Interviewer: How does a nanobody grip a surface of helices and loops where greasy side chains lie among charges and exposed backbone? That is the problem posed by the calponin-homology domain of human smoothelin-like protein 1.

The target sequence is: GGVKNMLLEWCRAMTKKYEHVDIQNFSSSWSSGMAFCALIHKFFPDAFDYAELDPAKRRHNFTLAFSTAEKLADCAQLLDVDDMVRLAVPDSKCVYTYIQELYRSLV

The starting nanobody is: EVQLLESGGGLVQPGGSLRLSCAASGRTFSAVSMAWFRQAPGKERELVSEILGKRTIKYADSVKGRFTISRDNSKNTLYLQMNSLKPEDTAVYYCNALILVDGKFVDYWGQGTLVTVSS

Co-folded model of the target and the binder:
């Protein structure tokens, strides 16, 4: 609905200057973990070096993003890194739920 | 309609202080970001300071320790306290807000206020 579309547009606005990120949905756009990292780095630019990240290192990217969000934004790790890595494309309902919580925590 | 109006600029001696204000009207309480930018003659507009979301505050390296951004939600006003001013701080200072409008995030800009730091 409208809330889901607003949240998608927020993700796009926050990450528009970030390499390797073009958020179009709450599923395949999040598969590399780079979108999570970009979004979190936007709010905490000193937490890690985004330019050093590799889209192919999915486990590293998910681990970094979720732990950073938990530590700095008090956003619980609602997504399991093992599950995210095991699935080629993450479940959109799960990603949407996590991003809703992240938005609530940061905005 | 969203409107941003800066005030508080002026001529000040090196080492002096100024407090800039940005009075906001309209739906600015839904802004995801409010910020100060500046543009010196012949230079690109640069970020000075930003309040992003509810807890992230950023400063350009050149102003850290000298400038303080704050907002007063009851007055819908963004402030920039500028201390220990230097000639290189001379610029037009702009207020910026990033606001959700009809499902899109749109940047709004004030008209700017001139700060001149000179003997």
């Amino acid at each position: 609905g409208g809330v889901k579309n607003m949240l998608l547009e927020w993700c796009r606005a926050m990450t528009k200057k970030y390499e390797h990120v073009d958020i179009q949905n709450f599923s395949s756009s999040w598969s590399s973990g780079m979108a999570f990292c970009a979004l979190i780095h936007k709010f905490f630019p000193d937490a890690f070096d985004y330019a050093e990240l590799d889209p192919a290192k999915r486990r590293h990217n998910f681990t970094l993003a979720f732990s950073t969000a938990e530590k700095l934004a008090d956003c619980a790790q609602l997504l399991d890194v093992d599950d995210m890595v095991r699935l080629a494309v993450p479940d959109s309902k799960c990603v949407y739920t996590y991003i809703q919580e992240l938005y609530r925590s940061l905005v | 309609e969203v409107q941003l109006l800066e005030s508080g600029g002026g001529l000040v001696q090196p080492g002096g202080s100024l407090r800039l204000s940005c009075a906001a009207s309209g739906r600015t309480f839904s802004a995801v970001s409010m910020a100060w930018f500046r543009q010196a003659p012949g230079k690109e507009r640069e970020l000075v300071s930003e309040i992003l979301g509810k807890r992230t505050i950023k400063y350009a390296d050149s102003v850290k320790g000298r400038f303080t951004i704050s907002r007063d939600n009851s007055k819908n006003t963004l402030y920039l306290q500028m201390n220990s001013l230097k000639p290189e701080d001379t610029a037009v200072y702009y207020c910026n807000a990033l606001i959700l409008v009809d499902g899109k995030f749109v940047d709004y800009w004030g008209q700017g206020t001139l700060v001149t730091v000179s003997s």

Designer: All the structures and binding effects we discuss are computed predictions, not measurements. Numbering runs sequentially along each chain, with no antibody scheme, and substitutions are always in the binder.

Interviewer: What happens to binding with tyrosine in place of Lys54 in CDR2 and histidine in place of Phe105 in CDR3? The lysine hydrogen-bonds to the target's backbone at Arg104 and Leu106, while the phenylalanine rests against target Glu9, Trp10 and Ala13.

Designer: Binding probably deteriorates sharply. No reliable complex emerges, and either substitution could be responsible.

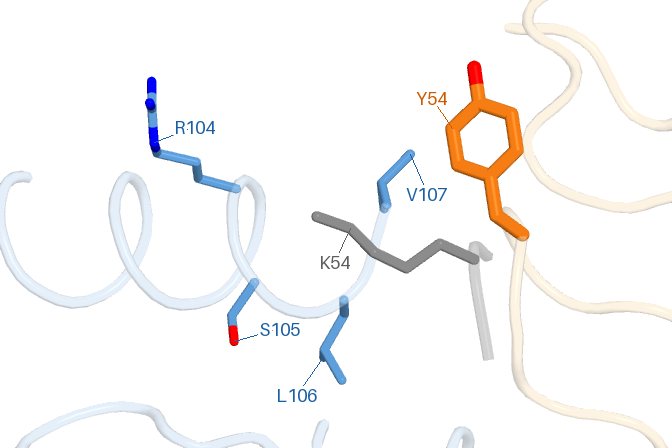
Tyrosine in place of Lys54, overlaid on the earlier pose near target Arg104 to Val107, with the old side chain gray, the new one orange and target residues blue. Here and below, any dashes link polar atoms that lie close in one sampled model; a bond that most other predictions lack is treated as absent in the text.

Interviewer: In CDR2, Leu52 touches target Lys42 and Phe43, and Thr56 lies against Phe43 and hydrogen-bonds to its backbone. Is isoleucine in place of Leu52, with serine in place of Thr56, an improvement or a regression?

Designer: A large predicted regression, with no dependable placement. These are conservative changes, so the fit around target Phe43 may be sensitive to shape.

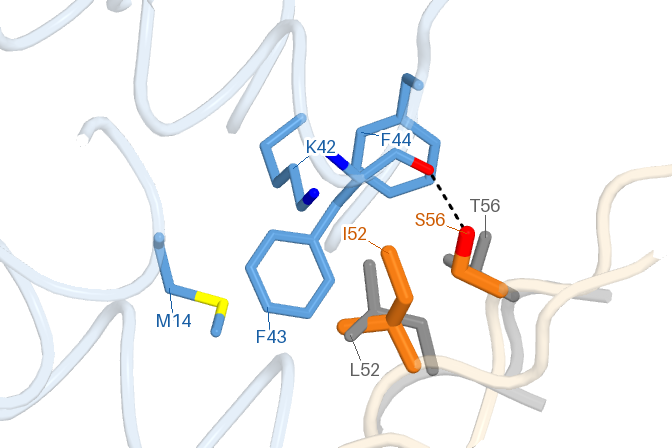
Isoleucine and serine in place of Leu52 and Thr56, near target Met14, Lys42, Phe43 and Phe44.

Interviewer: Is binding enhanced by tryptophan in place of that same Thr56, plus tyrosine in place of Lys104, which forms a salt bridge from CDR3 to target Glu9?

Designer: No, it is predicted to be greatly diminished, and the docking is uncertain. Crowding by the tryptophan and loss of the charge pair are both plausible causes.

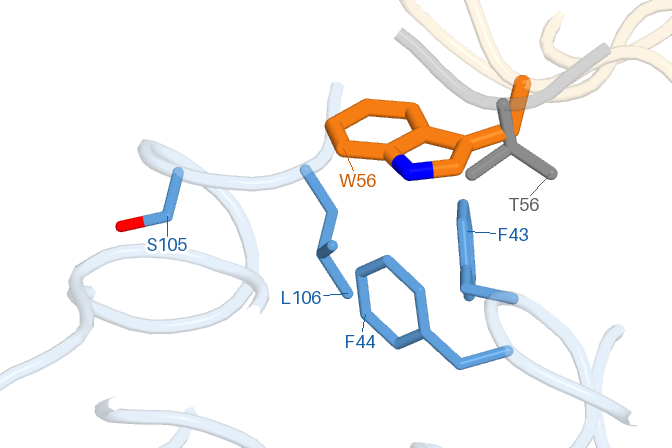
Tryptophan in place of Thr56, near target Phe43, Phe44, Ser105 and Leu106.

Interviewer: Gly53 in CDR2 grazes target Phe43, Leu106 and Val107. With lysine in place of Gly53 and proline in place of the hydrogen-bonding Lys54, does the nanobody bind more or less avidly?

Designer: Far less avidly, the prediction suggests, with no convincing complex. Lysine may not fit where glycine sits, and proline restricts the loop and cannot donate hydrogen bonds.

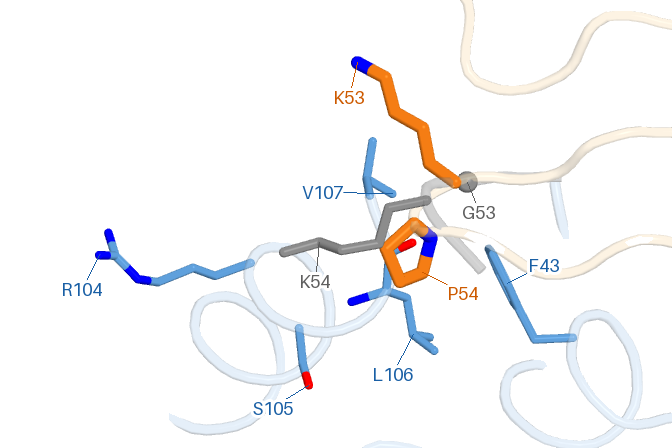
Lysine and proline in place of Gly53 and Lys54, overlaid on the earlier pose near target Phe43 and Arg104 to Val107.

Interviewer: Suppose we put isoleucine in place of Arg55 in CDR2 and proline in place of Gly103 in CDR3. The arginine pairs with target Asp74 and hydrogen-bonds to the backbone of Ser105, while the glycine brushes target Asn5 and Glu9. What would happen?

Designer: Binding would likely improve greatly. Ile55 gives up those polar links and nestles against target Phe44 and Leu106, while Pro103 only skims target Asn5, Met6 and Glu9. Covering a greasy patch may help, as may stiffening CDR3, but their effects cannot be separated. Both carry forward in the best design so far.

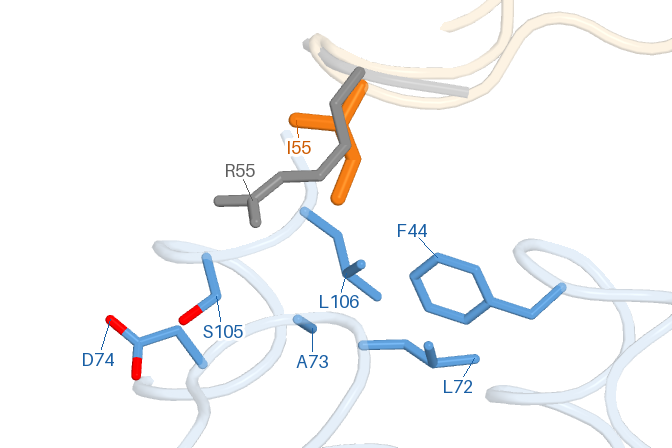
Isoleucine in place of Arg55, near target Phe44, Leu72, Asp74, Ser105 and Leu106.

Interviewer: On that background, Lys54 keeps its hydrogen bonds and lies along target Ser105 to Val107. What happens with phenylalanine in place of Lys54 and methionine in place of the new Ile55?

Designer: Binding probably deteriorates severely, and no trustworthy arrangement appears. Phenylalanine lacks the lysine's amine, though the flexible methionine could also contribute.

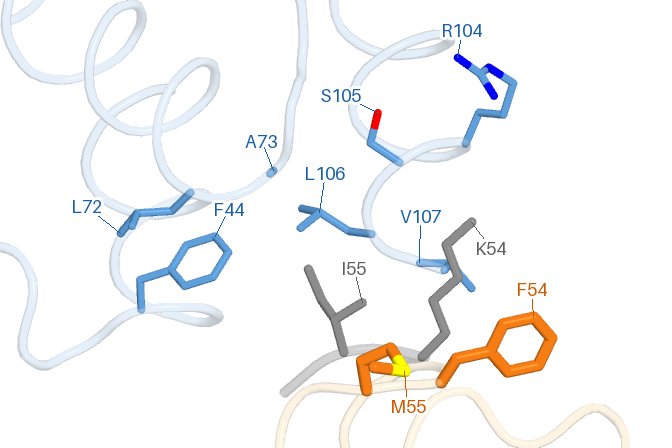
Phenylalanine and methionine in place of Lys54 and Ile55, overlaid on the earlier pose near target Phe44, Leu72 and Arg104 to Val107.

Interviewer: Is tyrosine in place of Lys54 alone, against that same stretch, an improvement or a regression?

Designer: A large predicted regression, again without a credible complex. This isolates the position, and suggests that a rigid ring cannot replace a slender chain beside the target's backbone.

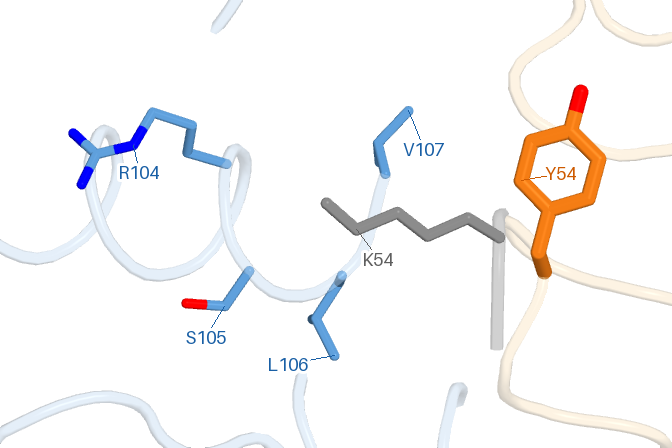
Tyrosine in place of Lys54, near target Arg104 to Val107.

Interviewer: Phe105 now touches target Met6, Glu9, Trp10 and Ala13. Is binding enhanced by tyrosine in place of Phe105?

Designer: No, it is predicted to be diminished. The ring loses target Met6 but keeps the others, so the added hydroxyl may nudge it out of its preferred seat.

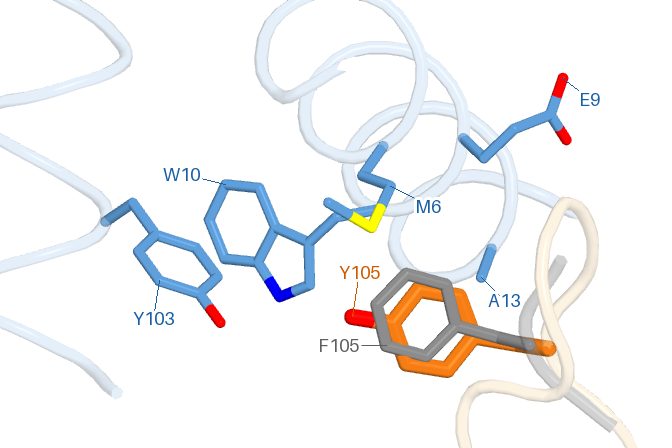
Tyrosine in place of Phe105, near target Met6, Glu9, Trp10, Ala13 and Tyr103.

Interviewer: Lys58 in CDR2 hydrogen-bonds to the backbone of target Lys42, close to its like charge, and Lys104 now only grazes target Glu9. With glutamine in place of Lys58 and arginine in place of Lys104, is binding more or less avid?

Designer: Less avid, by prediction. Gln58 keeps the hydrogen bond and meets target Pro45, while Arg104 scarcely reaches target Glu9. Relieving repulsion ought to help, so the contacts don't explain this.

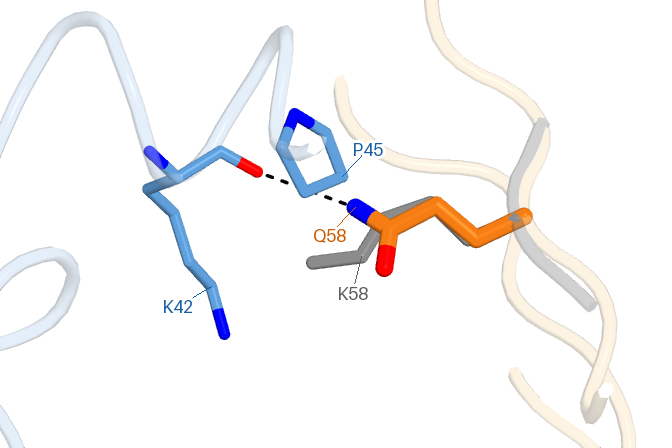
Glutamine in place of Lys58, near target Lys42 and Pro45.

Interviewer: Suppose the mutant has methionine in place of Val32 in CDR1 and threonine in place of Lys54. Both original residues touch target Val107. What would binding do?

Designer: It would probably weaken a great deal, and the placement becomes unreliable. Threonine may be too short to reproduce the lysine's contacts, or methionine too long for its space.

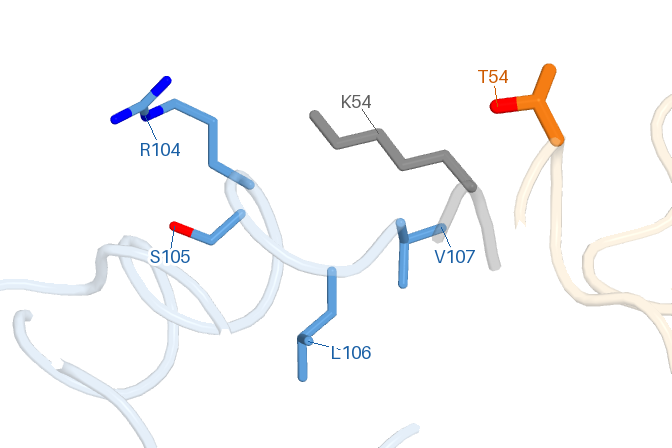
Threonine in place of Lys54, overlaid on the earlier pose near target Arg104 to Val107.

Interviewer: What happens with serine in place of Asp102, a CDR3 residue with no lasting hold on the target?

Designer: Binding probably deteriorates. Serine makes no consistent contact either, so the interface offers no direct explanation.

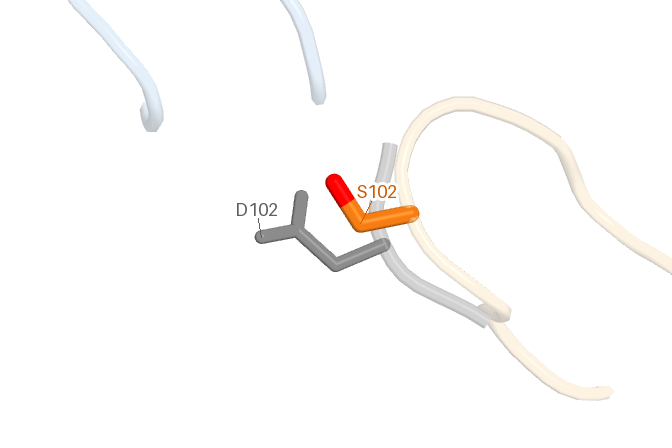
Serine in place of Asp102, with no target residue near enough to show.

Interviewer: Is leucine in place of Phe105, the ring lying against target Met6, Glu9, Trp10 and Ala13, an improvement or a regression?

Designer: A predicted regression. Leucine retains only target Ala13. Binder Val32 trades target Val107 for Trp10 and Met14, Asp102 reaches target Met6, and Ile55 loses target Leu106. The smaller side chain seems to let the interface settle differently.

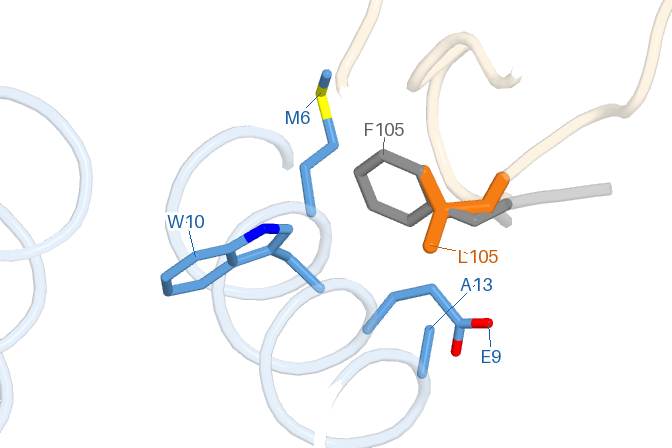
Leucine in place of Phe105, near target Met6, Glu9, Trp10 and Ala13.

Interviewer: Is binding enhanced by arginine in place of Lys54, keeping a positive charge along target Arg104 to Val107?

Designer: No, it is predicted to be greatly diminished. Arginine keeps the hydrogen bonds and adds one to the backbone of target Ser105, but fits less closely against Ser105 and Leu106. Binder Ile55 also loses target Phe44. Shape apparently matters here beyond charge.

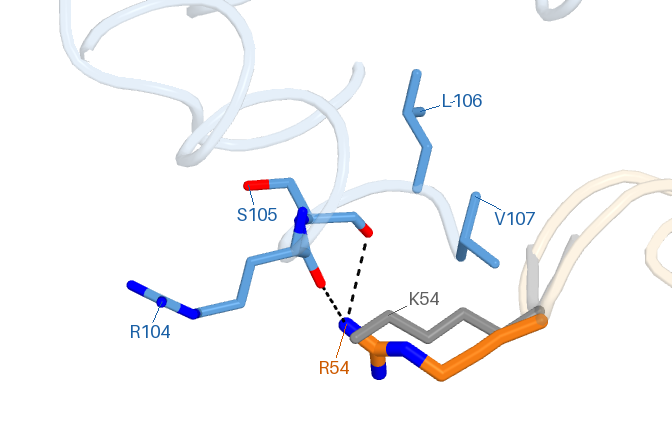
Arginine in place of Lys54, near target Arg104 to Val107.

Interviewer: Asp107 in CDR3 forms a salt bridge with target Lys16. With tyrosine in place of Asp107, does the nanobody bind more or less avidly?

Designer: Much less avidly, in the prediction. Tyrosine finds no stable partner on the target, which suggests that the charge pair is valuable.

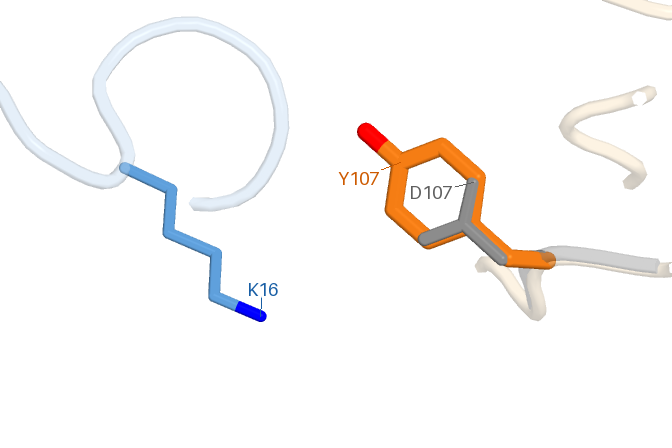
Tyrosine in place of Asp107, near target Lys16.

Interviewer: Suppose we put phenylalanine in place of Leu98, a CDR3 residue skimming target Ala13 and Met14, and aspartate in place of Phe105, on the helix around target Trp10. What would happen?

Designer: Binding would probably weaken sharply. Phe98 makes no persistent contact, Asp105 pairs with target Lys16, and the nanobody shifts. Binder Ile55 and Ile57 meet target Phe43 as Thr56 lets go, and Val32 leaves target Val107. A new salt bridge seems insufficient compensation, though either substitution may contribute.

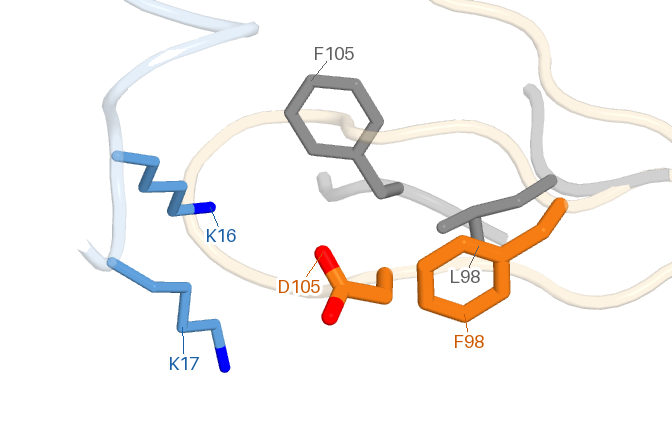
Phenylalanine and aspartate in place of Leu98 and Phe105, with the old binder overlaid on the new pose near target Lys16 and Lys17.

Interviewer: What happens with tryptophan in place of Phe105, against that same helix?

Designer: Binding probably deteriorates drastically, with no well-defined complex. The double ring may be too bulky for the space.

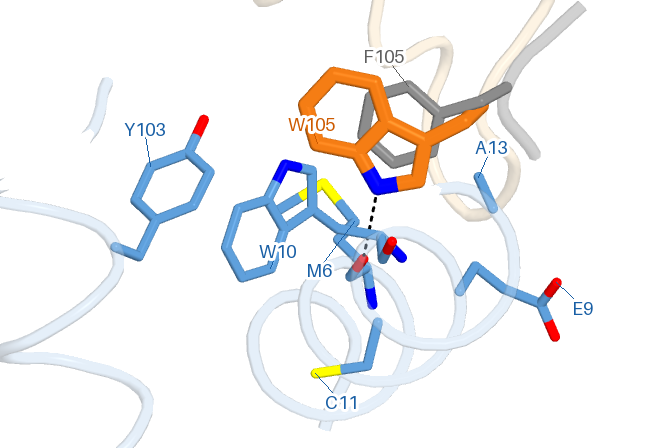
Tryptophan in place of Phe105, near target Met6, Glu9, Trp10, Ala13 and Tyr103.

Interviewer: Leu100 in CDR3 leans on target Met6. Is tryptophan in place of Leu100 an improvement or a regression?

Designer: A predicted improvement. Trp100 spans target Met6 and Glu9, although Phe105 loses target Ala13. The broad ring probably covers more of the helix surface. This mutant becomes the best design so far.

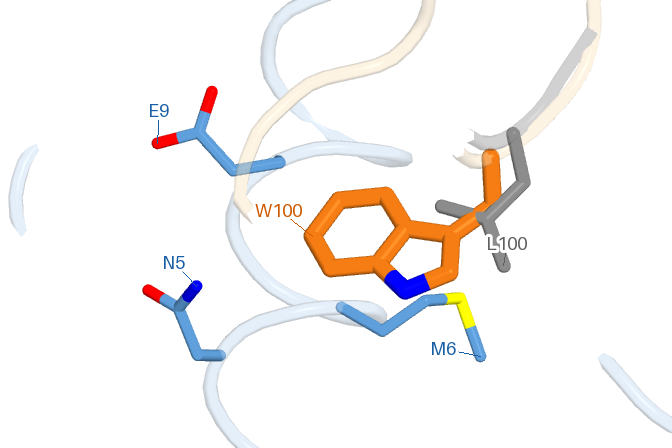
Tryptophan in place of Leu100, near target Asn5, Met6 and Glu9.

Interviewer: In that design, Leu52 touches target Met14, Lys42 and Phe43. Is binding enhanced by glycine in place of Leu52?

Designer: No, it is expected to be diminished. Glycine loses those contacts, Thr56 releases target Phe43, and Lys54 loosens from target Ser105. Binder Val32 and Ile57 reach target Trp10 and Phe43 respectively, and Glu50 pairs with target Lys42, but these apparently cannot make up for the missing leucine.

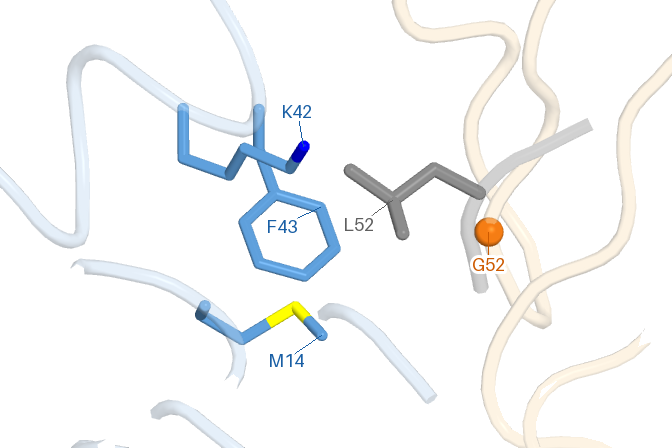
Glycine in place of Leu52, near target Met14, Lys42 and Phe43.

Interviewer: Suppose we put proline in place of Phe105, which now rests on target Met6, Glu9 and Trp10. What would happen?

Designer: Binding would probably weaken greatly, and no reliable docking remains. Proline removes the aromatic face and may also distort CDR3.

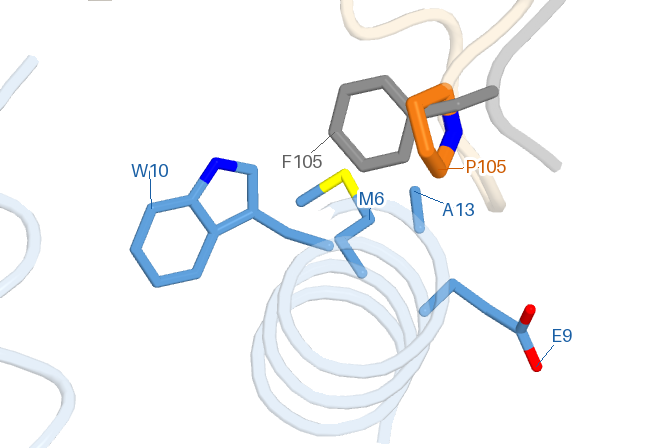
Proline in place of Phe105, near target Met6, Glu9, Trp10 and Ala13.

Interviewer: Which design comes out best overall?

Designer: The one with isoleucine in place of Arg55, tryptophan in place of Leu100 and proline in place of Gly103. It is predicted to bind far better than the start, with a confidently modelled interface.

Its sequence is: EVQLLESGGGLVQPGGSLRLSCAASGRTFSAVSMAWFRQAPGKERELVSEILGKITIKYADSVKGRFTISRDNSKNTLYLQMNSLKPEDTAVYYCNALIWVDPKFVDYWGQGTLVTVSS

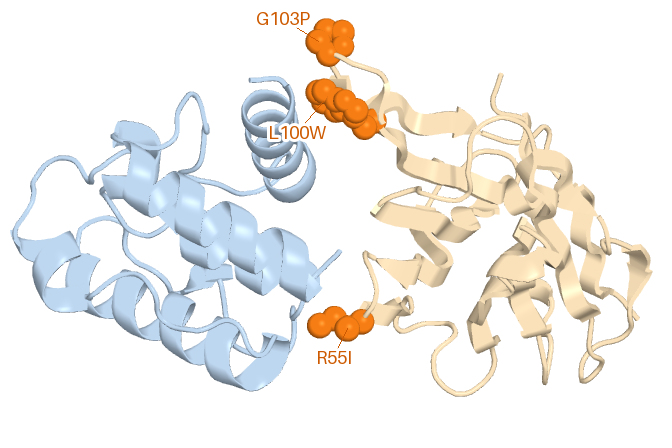
The whole final complex, with the target pale blue, the binder pale orange and side chains that differ from the start as orange spheres.

Interviewer: So what does this target want from a binder?

Designer: In CDR2, the predictions favor hydrogen bonds to the target's backbone, flanked by hydrophobic contacts. That means a slender lysine at 54 along target Arg104 to Val107, and leucine at 52 against target Met14, Lys42 and Phe43. Ile55 covers target Phe44 and Leu106, though its benefit is seen only together with Pro103. Thr56 and Lys58 bond to the backbone of target Phe43 and Lys42, but neither is changed alone.

In CDR3, they favor aromatic rings sized to their sites: tryptophan at 100 over target Met6 and Glu9, and phenylalanine at 105 beside target Trp10. They also favor keeping aspartate at 107, probably for target Lys16, and at 102, for reasons that remain unclear.

They argue against replacing Lys54, even with arginine, stripping away the side chain at 52, or making Phe105 larger, smaller or more polar. An extra hydrogen bond or salt bridge seems a poor trade here when close packing is lost.